Q: How does the starting nanobody sit on its target, human NLRP10? Numbering runs sequentially along each chain, not by an antibody scheme.

Target: SLVVLQGSAGTGKTTLARKMVLDWATGTLYPGRFDYVFYVSCKEVVLLLESKLEQLLFWCCGDNQAPVTEILRQPERLLFILDGFDELQRPFEEKLKKRGLSPKESLLHLLIRRHTLPTCSLLITTRPLALRNLEPLLKQARHVHILGFSEEERARYFSSYFTDEKQADRAFDIVQKNDILYKACQVPGICWVVCSWLQGQMERGKVVLETPRNSTDIFMAYVSTFLPPDDDGGCSELSRHRVLRSLCSLAAEGIQHQRFLFEEAELRKHNLDGPRLAAFLSSNDYQLGLAIKKFYSFRHISFQDFFHAMSYLVKEDQ

Starting design: EVQLVESGGGLVQPGGSLRLSCAASGFTFSHYAMAWYRQAPGKGRELVAGITSEGYTSYADSVKGRFTISRDNAKNTLYLQMNSLRPEDTAVYYCAALRSGFYTWGTPDYWGQGTLVTVSS

Structure prediction before any mutation:
């Protein structure tokens, strides 16, 4: 079967997908139904050197000794989770064109169109904006909407985020007093940003006197809290502005070219120190053939979107 | 380089408890899903418990309710609290780090050397 999970940025699609793989692996989800579950991150597919099914399987397993023949013996017992269809990168499609291949000849498109492994099960996660590109590929799909956190789930999230129950209660009380902030926490990604911001304020001994009143203010509160001080100790405001401008530039370049993974050299091109900016950028190691290579991404796609939008304001302030 | 070093294994009587630890270095611990696997004599390795980078946990049915997996990202350490131990829990326990998730086939990106747990009267 084919299921499309759709939801706005930050609604927990990736977290759900990864939890499903873990629960399947322990035997608590779909016991006995699937012999193998494969997680495919669409933003990472550009790193795949070849567009062959065996290479996708080796990539997903992290093991060039995966028993491909055994895996493919019963395709109806396979589940592929294609996470983040809206994050399929344009350089991957351009790579296919350079080889004289159209996008419909890509392995992912052949899987989605049911031309490759037509009896396997597919779970595709995406933001709704990408449905226009996905729907023409689908034949028979169930659509499920992820709505975000219920009020009970928000309370549990705050309780689990903070190690101290008193801190959790204080943070949640602050959020509940602001209807706009409370409603924004329906989105798990925003909820994380808010919790991180409040934790940062509490660790710095600050009293929260005003709360953000829109999504832009939420992100700005986070940025103001976690943007690192300048190492030279002098003009910290100018140095923070320079780093902020560099993050905006990286985000804008990425969005313009539909790129979501960045090499370390690209960060250096933008004068960004990835390890110092862990609050905004995450890194992952990927095996590319025999080599392991580090790539960076914004911790959440919403950060990339936010910094891209802000880049127009930074340019005008020139 | 990457190291996963288990400790806490040993001999224990049935019904007893042990706490396993796995100290990690050489990679960004908080970005990896972590797991405990075990291998009994003459058997393959099996996934016992896993914990995602976000902190969600899952357990094999054979240990559910008796074992608790946890992680301390500040100390780069993975734990497994094993209570109500049975002779069937006797195995070498391995710490594992997984970037791409959990599969019944396929290998974690990194493995520890293992620590022996023996449950016998």
């Amino acid at each position: 079967s084919l299921v499309v999970l759709q939801g706005s940025a930050g609604t927990g699609k990736t977290t759900l997908a990864r939890k499903m793989v873990l629960d399947w692996a322990t035997g608590t989800l779909y016991p006995g139904r699937f012999d193998y579950v494969f997680y495919v991150s669409c933003k990472e597919v550009v790193l795949l050197l070849e567009s062959k099914l065996e290479q996708l399987l080796f990539w997903c397993c992290g093991d060039n000794q995966a028993p491909v023949t055994e895996i493919l013996r019963q395709p109806e017992r396979l589940l592929f989770i294609l996470d983040g269809f809206d994050e399929l990168q344009r350089p991957f499609e351009e790579k296919l064109k350079k080889r004289g291949l159209s996008p419909k000849e890509s392995l992912l498109h052949l899987l989605i169109r049911r031309h490759t492994l037509p009896t396997c099960s597919l779970l595709i996660t995406t933001r709704p904006l990408a449905l226009r590109n996905l729907e023409p590929l689908l034949k028979q799909a169930r659509h499920v909407h992820i709505l975000g956190f219920s009020e009970e789930e928000r309370a549990r999230y705050f309780s689990s985020y903070f190690t101290d129950e008193k801190q959790a209660d204080r943070a949640f009380d602050i959020v509940q007093k602001n209807d706009i902030l409370y409603k924004a926490c329906q989105v798990p990604g925003i909820c994380w940003v808010v919790c991180s911001w409040l934790q940062g304020q509490m660790e710095r001994g600050k009293v929260v006197l005003e709360t953000p009143r829109n999504s832009t203010d939420i992100f700005m509160a986070y940025v103001s809290t976690f943007l690192p001080p300048d190492d030279d100790g002098g003009c910290s405001e100018l140095s923070r502005h320079r780093v902020l401008r560099s993050l905006c530039s990286l985000a804008a370049e990425g969005i313009q070219h539909q790129r979501f993974l960045f090499e370390e050299a690209e960060l250096r091109k933008h004068n960004l120190d990835g390890p110092r900016l862990a609050a905004f950028l995450s890194s992952n190691d990927y095996q590319l053939g025999l080599a392991i290579k580090k790539f960076y991404s914004f911790r959440h796609i919403s950060f990339q979107d936010f910094f891209h939008a802000m880049s127009y304001l930074v340019k005008e302030d020139q | 380089e990457v190291q996963l070093v288990e400790s806490g294994g040993g001999l224990v009587q049935p019904g007893g408890s042990l706490r396993l630890s796995c100290a990690a270095s050489g990679f960004t611990f908080s970005h990896y899903a972590m797991a405990w696997y075990r291998q009994a004599p003459g058997k393959g390795r099996e996934l016992v418990a896993g914990i995602t980078s976000e902190g969600y946990t899952s357990y094999a049915d054979s240990v559910k309710g008796r074992f608790t997996i946890s992680r301390d990202n500040a100390k780069n350490t993975l734990y497994l609290q094993m209570n109500s131990l049975r002779p069937e829990d006797t195995a070498v326990y391995y710490c594992a780090a997984l970037r791409s998730g959990f599969y019944t086939w396929g290998t974690p990106d990194y493995w520890g050397q293992g620590t022996l747990v023996t449950v016998s009267s």

A: The prediction cannot place it reliably. All structures and outcomes here are computed, not measured, with each effect reflecting how a model rates the interface.

Q: The first design makes L98Q and G101A in CDR3, where neither residue has a dependable contact. Are they predicted to be a help, a hindrance or neither?

A: Neither. It fares just as poorly and remains unplaced. The start stays as the reference, the best design so far, on which each new one is built.

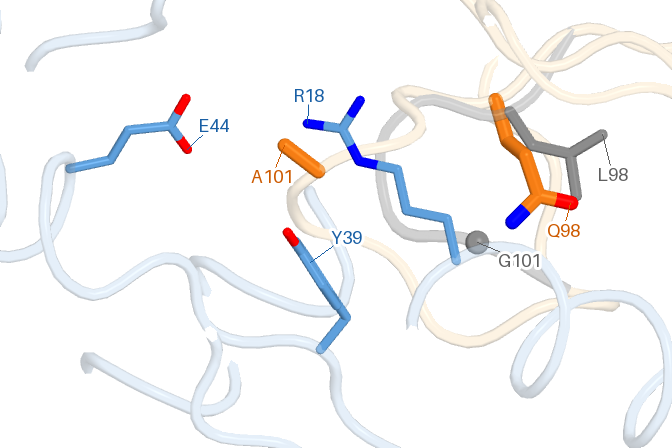
G101A and L98Q near target R18, Y39 and E44, with the old binder overlaid on the new pose, old side chains gray, new ones orange and target residues blue. The close-ups each come from a single predicted structure, whose polar contacts are dashed; a bond that most other predictions lack is treated as absent in the text.

Q: Pairing L98Q with A33V in CDR1 again changes residues with no reliable partners. Is this a stronger predicted binder?

A: No, about equivalent. There is still no trustworthy pose to interpret.

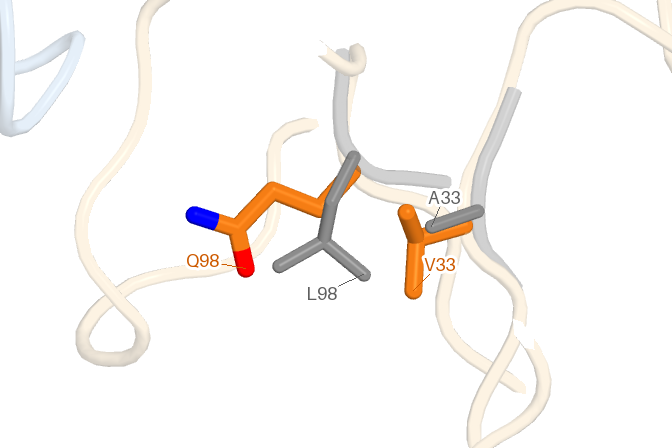
A33V and L98Q, with no target residue near enough to draw.

Q: The binder's H31, in CDR1, has no defined contact either. Is predicted binding lost with H31T?

A: No, it stays equally poor, and the nanobody's position remains uncertain.

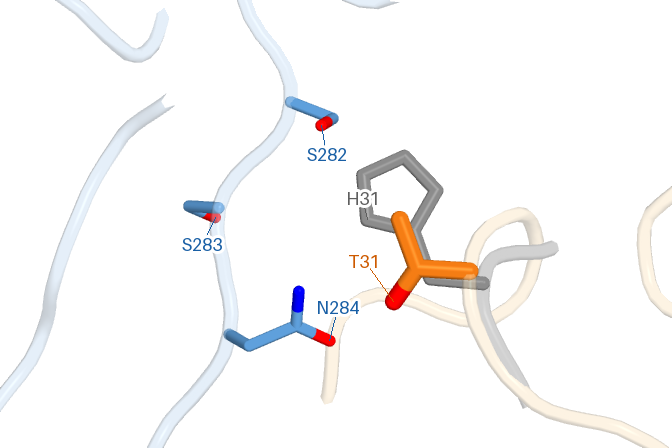
H31T with target S282, S283 and N284.

Q: Tell me whether H31E, with T107Y and D109R in CDR3, affects modelled binding. None of the old residues has a settled partner.

A: It seems to: predicted binding improves greatly, and this becomes the reference. The nanobody now has a clear pose. Its E31 rests against target N284, and Y107 against target Y36, C61 and P67. R109 touches target G62, forms a salt bridge with D63 and hydrogen-bonds to Q287. An aromatic ring plausibly covers that largely nonpolar patch better than threonine, but this design alone cannot apportion credit.

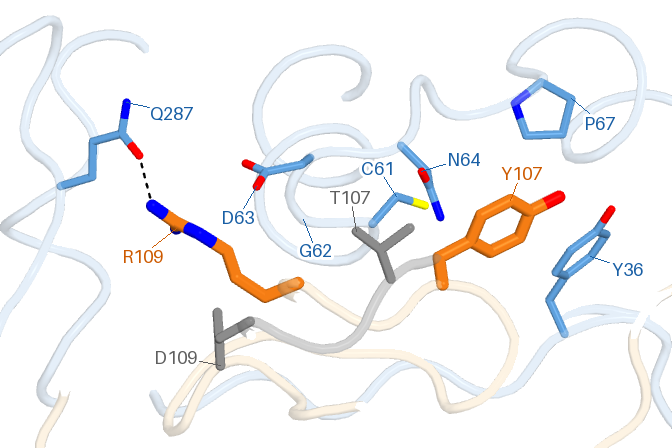
T107Y and D109R with target Y36, C61, G62, D63, P67 and Q287.

Q: In CDR2, Y59 only grazes target T26 and T28. What is the verdict on Y59H?

A: Neither help nor hindrance to predicted binding, so it is not kept. H59 still brushes target T26, suggesting that either ring contributes little. The binder's R109 loses its salt bridge to target D63 without evident cost.

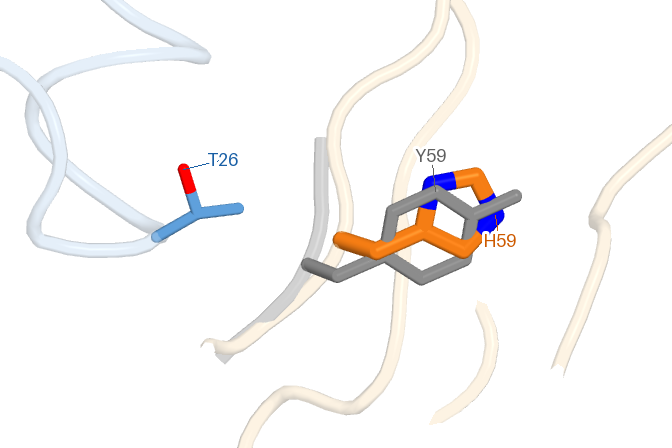
Y59H beside target T26.

Q: Next come E31H, L98Q and R109D. E31 lies against target N284, L98 has no lasting contact, and R109 meets target G62, D63 and Q287. Is stronger binding expected?

A: No, about equivalent, and the reference stands. H31 hydrogen-bonds to the backbone of target S283, while D109 has no stable partner. Positions 31 and 109 are back to their starting residues, which points to Y107 as the main source of the earlier gain, though L98Q may be compensating.

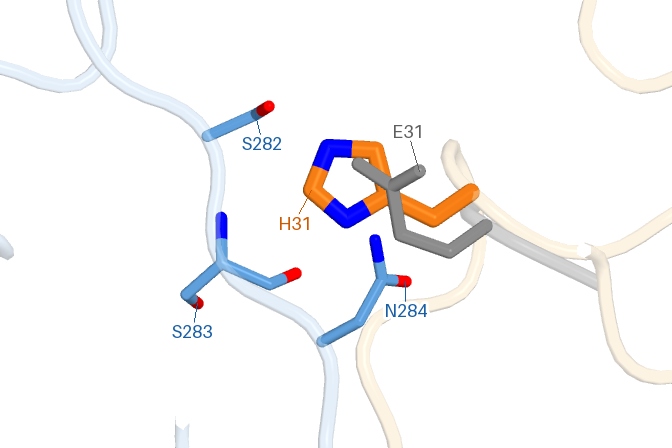
E31H with target S282, S283 and N284.

Q: Is predicted binding lost with L98Q alone, replacing that leucine with no lasting target contact?

A: No, it's gained, and this becomes the reference. Q98 makes no consistent contact either. In CDR2, E54 gains contact with target T15, and Y56 loses it with target L22. These shifts do not clearly explain the gain; an effect on CDR3's shape is possible.

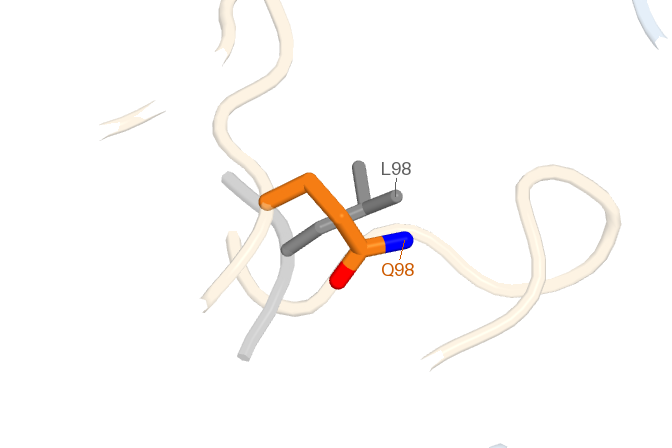
L98Q, with no target residue close enough to show.

Q: The binder's E31 now leans on target S282, while Q98 has no regular partner. Do E31H and Q98E together affect binding?

A: They seem to: predicted binding weakens, so both are dropped. H31 still meets target S282, and E98 engages nothing steadily, so the contacts offer no explanation. A charge at the base of CDR3 may be unfavorable, but that substitution is not isolated.

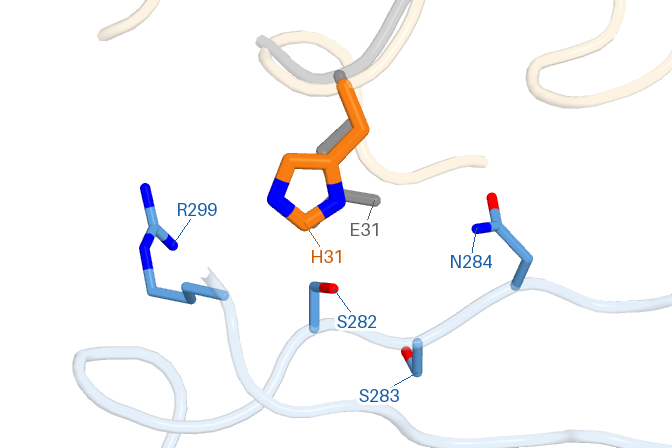
E31H with target S282, S283, N284 and R299.

Q: What about E31H with S100E? E31 touches target S282, and S100 in CDR3 skims target R18, Y39, E44 and N284. Help, hindrance or neither?

A: Neither, really, by prediction, and the reference holds. H31 keeps the contact with target S282. E100 lies along target R18, forming a salt bridge and a backbone hydrogen bond, but binder E54 loses its own bridge to R18. The arginine may simply be trading one acidic partner for another.

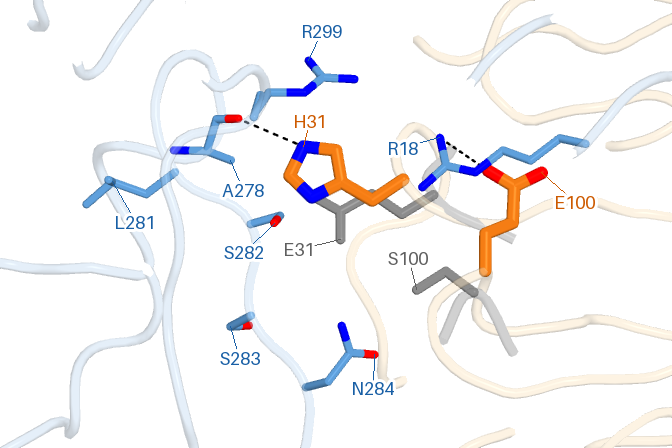
E31H and S100E with target R18, A278, S282, N284 and R299.

Q: Another design combines E31H, S53D in CDR2 and Y110S in CDR3. E31 meets target S282, S53 scarcely reaches target R18, and Y110 has no persistent contact. Is it a stronger predicted binder?

A: No, equivalent, so nothing carries forward. H31 stays on target S282, and S110 remains unengaged. D53 forms a salt bridge with target R18 while binder E54 again loses its own, which looks like the same trade.

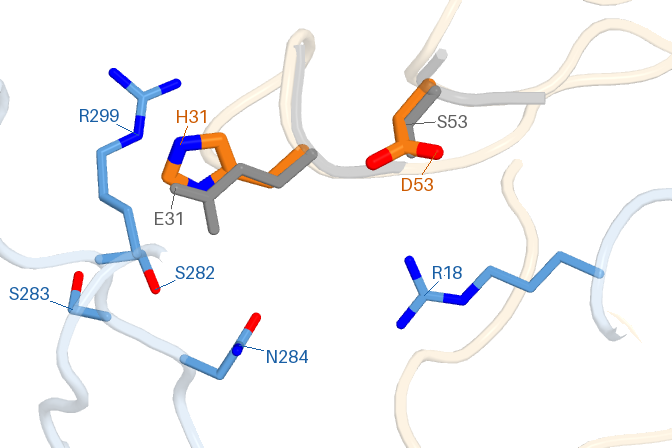
E31H and S53D with target R18, S282, S283, N284 and R299.

Q: Is binding lost with E31H, S100M and Y110H? As before, E31 touches target S282, S100 makes only glancing contacts, and Y110 has no firm partner.

A: Probably: predicted binding appears to decline, and the reference stays. H31 hydrogen-bonds to target N284 and the S283 backbone, M100 rests on target N284, and H110 finds no stable contact. Methionine may suit these polar surroundings poorly, though the other substitutions could be responsible.

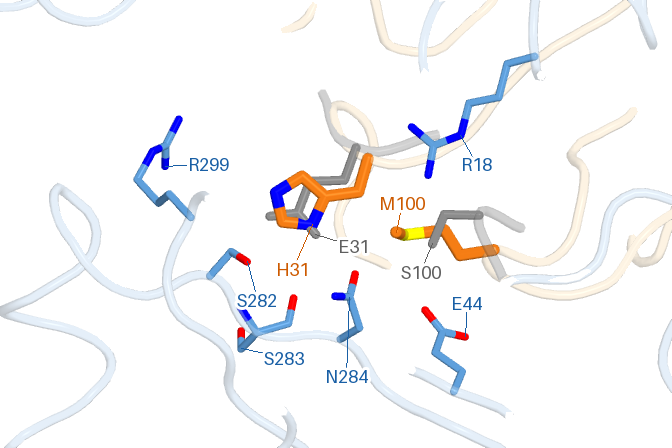
E31H and S100M with target R18, E44, S282, S283 and N284.

Q: Tell me whether E31H, S100E and G106N affect binding. E31 and S100 start from those same contacts, and G106 in CDR3 has no regular partner.

A: They seem to: predicted binding improves slightly, making this the reference. N106 nestles against target W24 and Y36 and hydrogen-bonds to the D35 backbone. E100 forms a salt bridge with target R18. H31 contacts target A278, S282 and R299, hydrogen-bonding to R299 and the A278 backbone. Since E31H with S100E was neutral, G106N likely supplies the small gain, its amide reaching surface that glycine cannot.

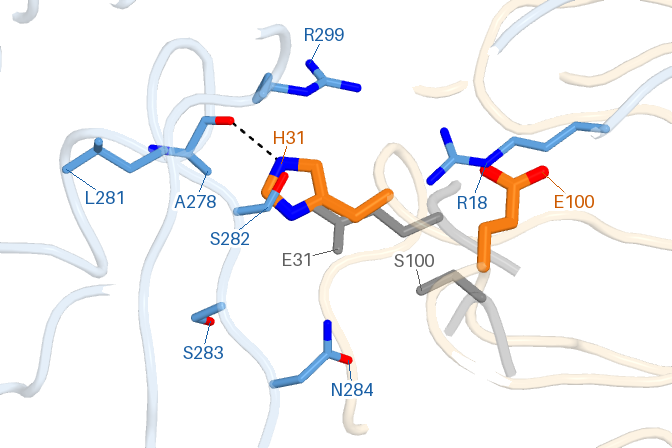
E31H and S100E with target R18, A278, S282, N284 and R299.

Q: In CDR3, T104 touches target F38 and hydrogen-bonds to the V37 and C60 backbones, while N106 meets target W24, D35 and Y36. What is the verdict on T104N with N106G?

A: A predicted hindrance, so neither is kept. N104 preserves threonine's contacts and also presses on target C60, but G106 loses those of the asparagine. The binder's H31 also shifts from target A278 and S282 toward S283. Losing N106 probably contributes, although a cost from T104N cannot be excluded.

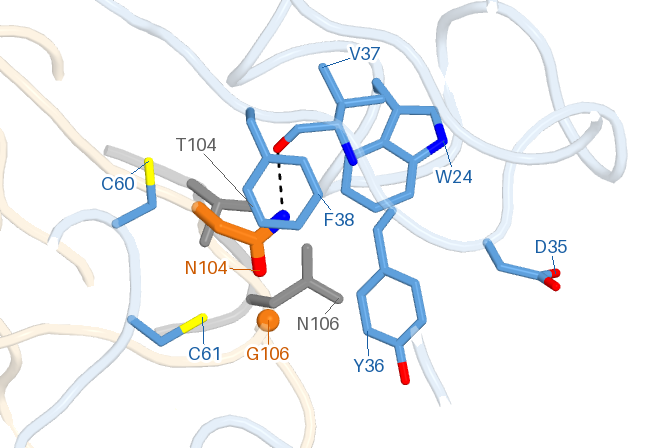
T104N and N106G with target W24, D35, Y36, V37, F38 and C60.

Q: In CDR1, the S30 backbone hydrogen-bonds to target R299, and H31 engages target A278, S282 and R299. Do S30D and H31N give a stronger predicted binder?

A: No, about equivalent, and the reference is unchanged. D30 has no lasting contact, and N31 bonds to the backbone of target S283. New contacts elsewhere, including a salt bridge from binder R99 to target E44, may offset the losses, or CDR1 may simply be tolerant.

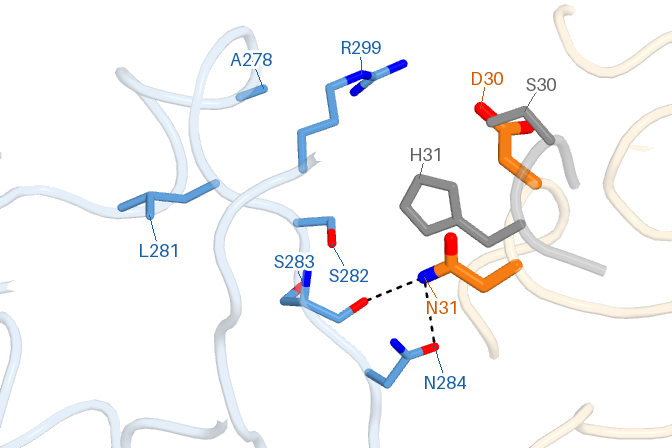
S30D and H31N with target A278, S282, S283 and R299.

Q: Which design comes out best overall?

A: The one carrying L98Q, S100E, G106N, T107Y and D109R, with position 31 back to histidine. It has a confidently modelled interface and far better predicted binding than the start.

Final design: EVQLVESGGGLVQPGGSLRLSCAASGFTFSHYAMAWYRQAPGKGRELVAGITSEGYTSYADSVKGRFTISRDNAKNTLYLQMNSLRPEDTAVYYCAAQREGFYTWNYPRYWGQGTLVTVSS

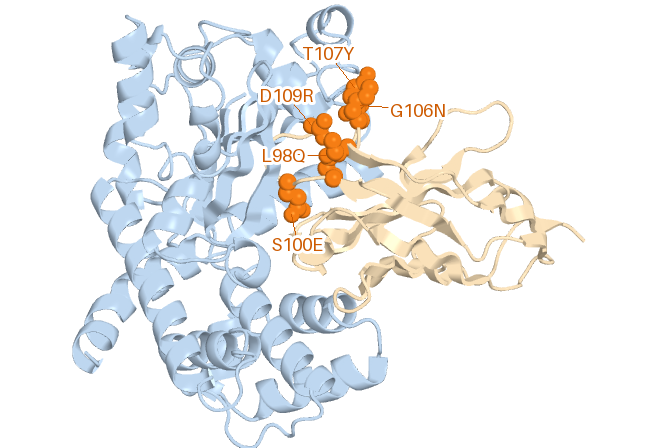
The final complex, with the target pale blue, the binder pale orange and side chains that differ from the start as orange spheres.

Q: What does this target want from a binder?

A: The predictions favor an interface led by CDR3. The backbones of binder G101, Y103 and T104 pair with those of target S41, Y39 and C60. Binder F102 sits among target V40, V45, L48, L56 and W59, and W105 covers target V21, L22 and A25, though neither aromatic is varied here. CDR2 adds hydrogen bonds from E54, Y56 and S58 to target T15, D23 and T26.

Among the substitutions, the predictions favor an aromatic tyrosine at binder position 107, a neutral glutamine at 98 and, more modestly, an asparagine at 106. Positions 30, 31, 59 and 109 appear more forgiving, and extra acidic residues near target R18 bring no evident gain. Glutamate at 98, methionine at 100 with histidine at 110, and asparagine at 104 with glycine at 106 are best avoided, bearing in mind that each warning comes from combined substitutions and the one on 100 and 110 is the least certain.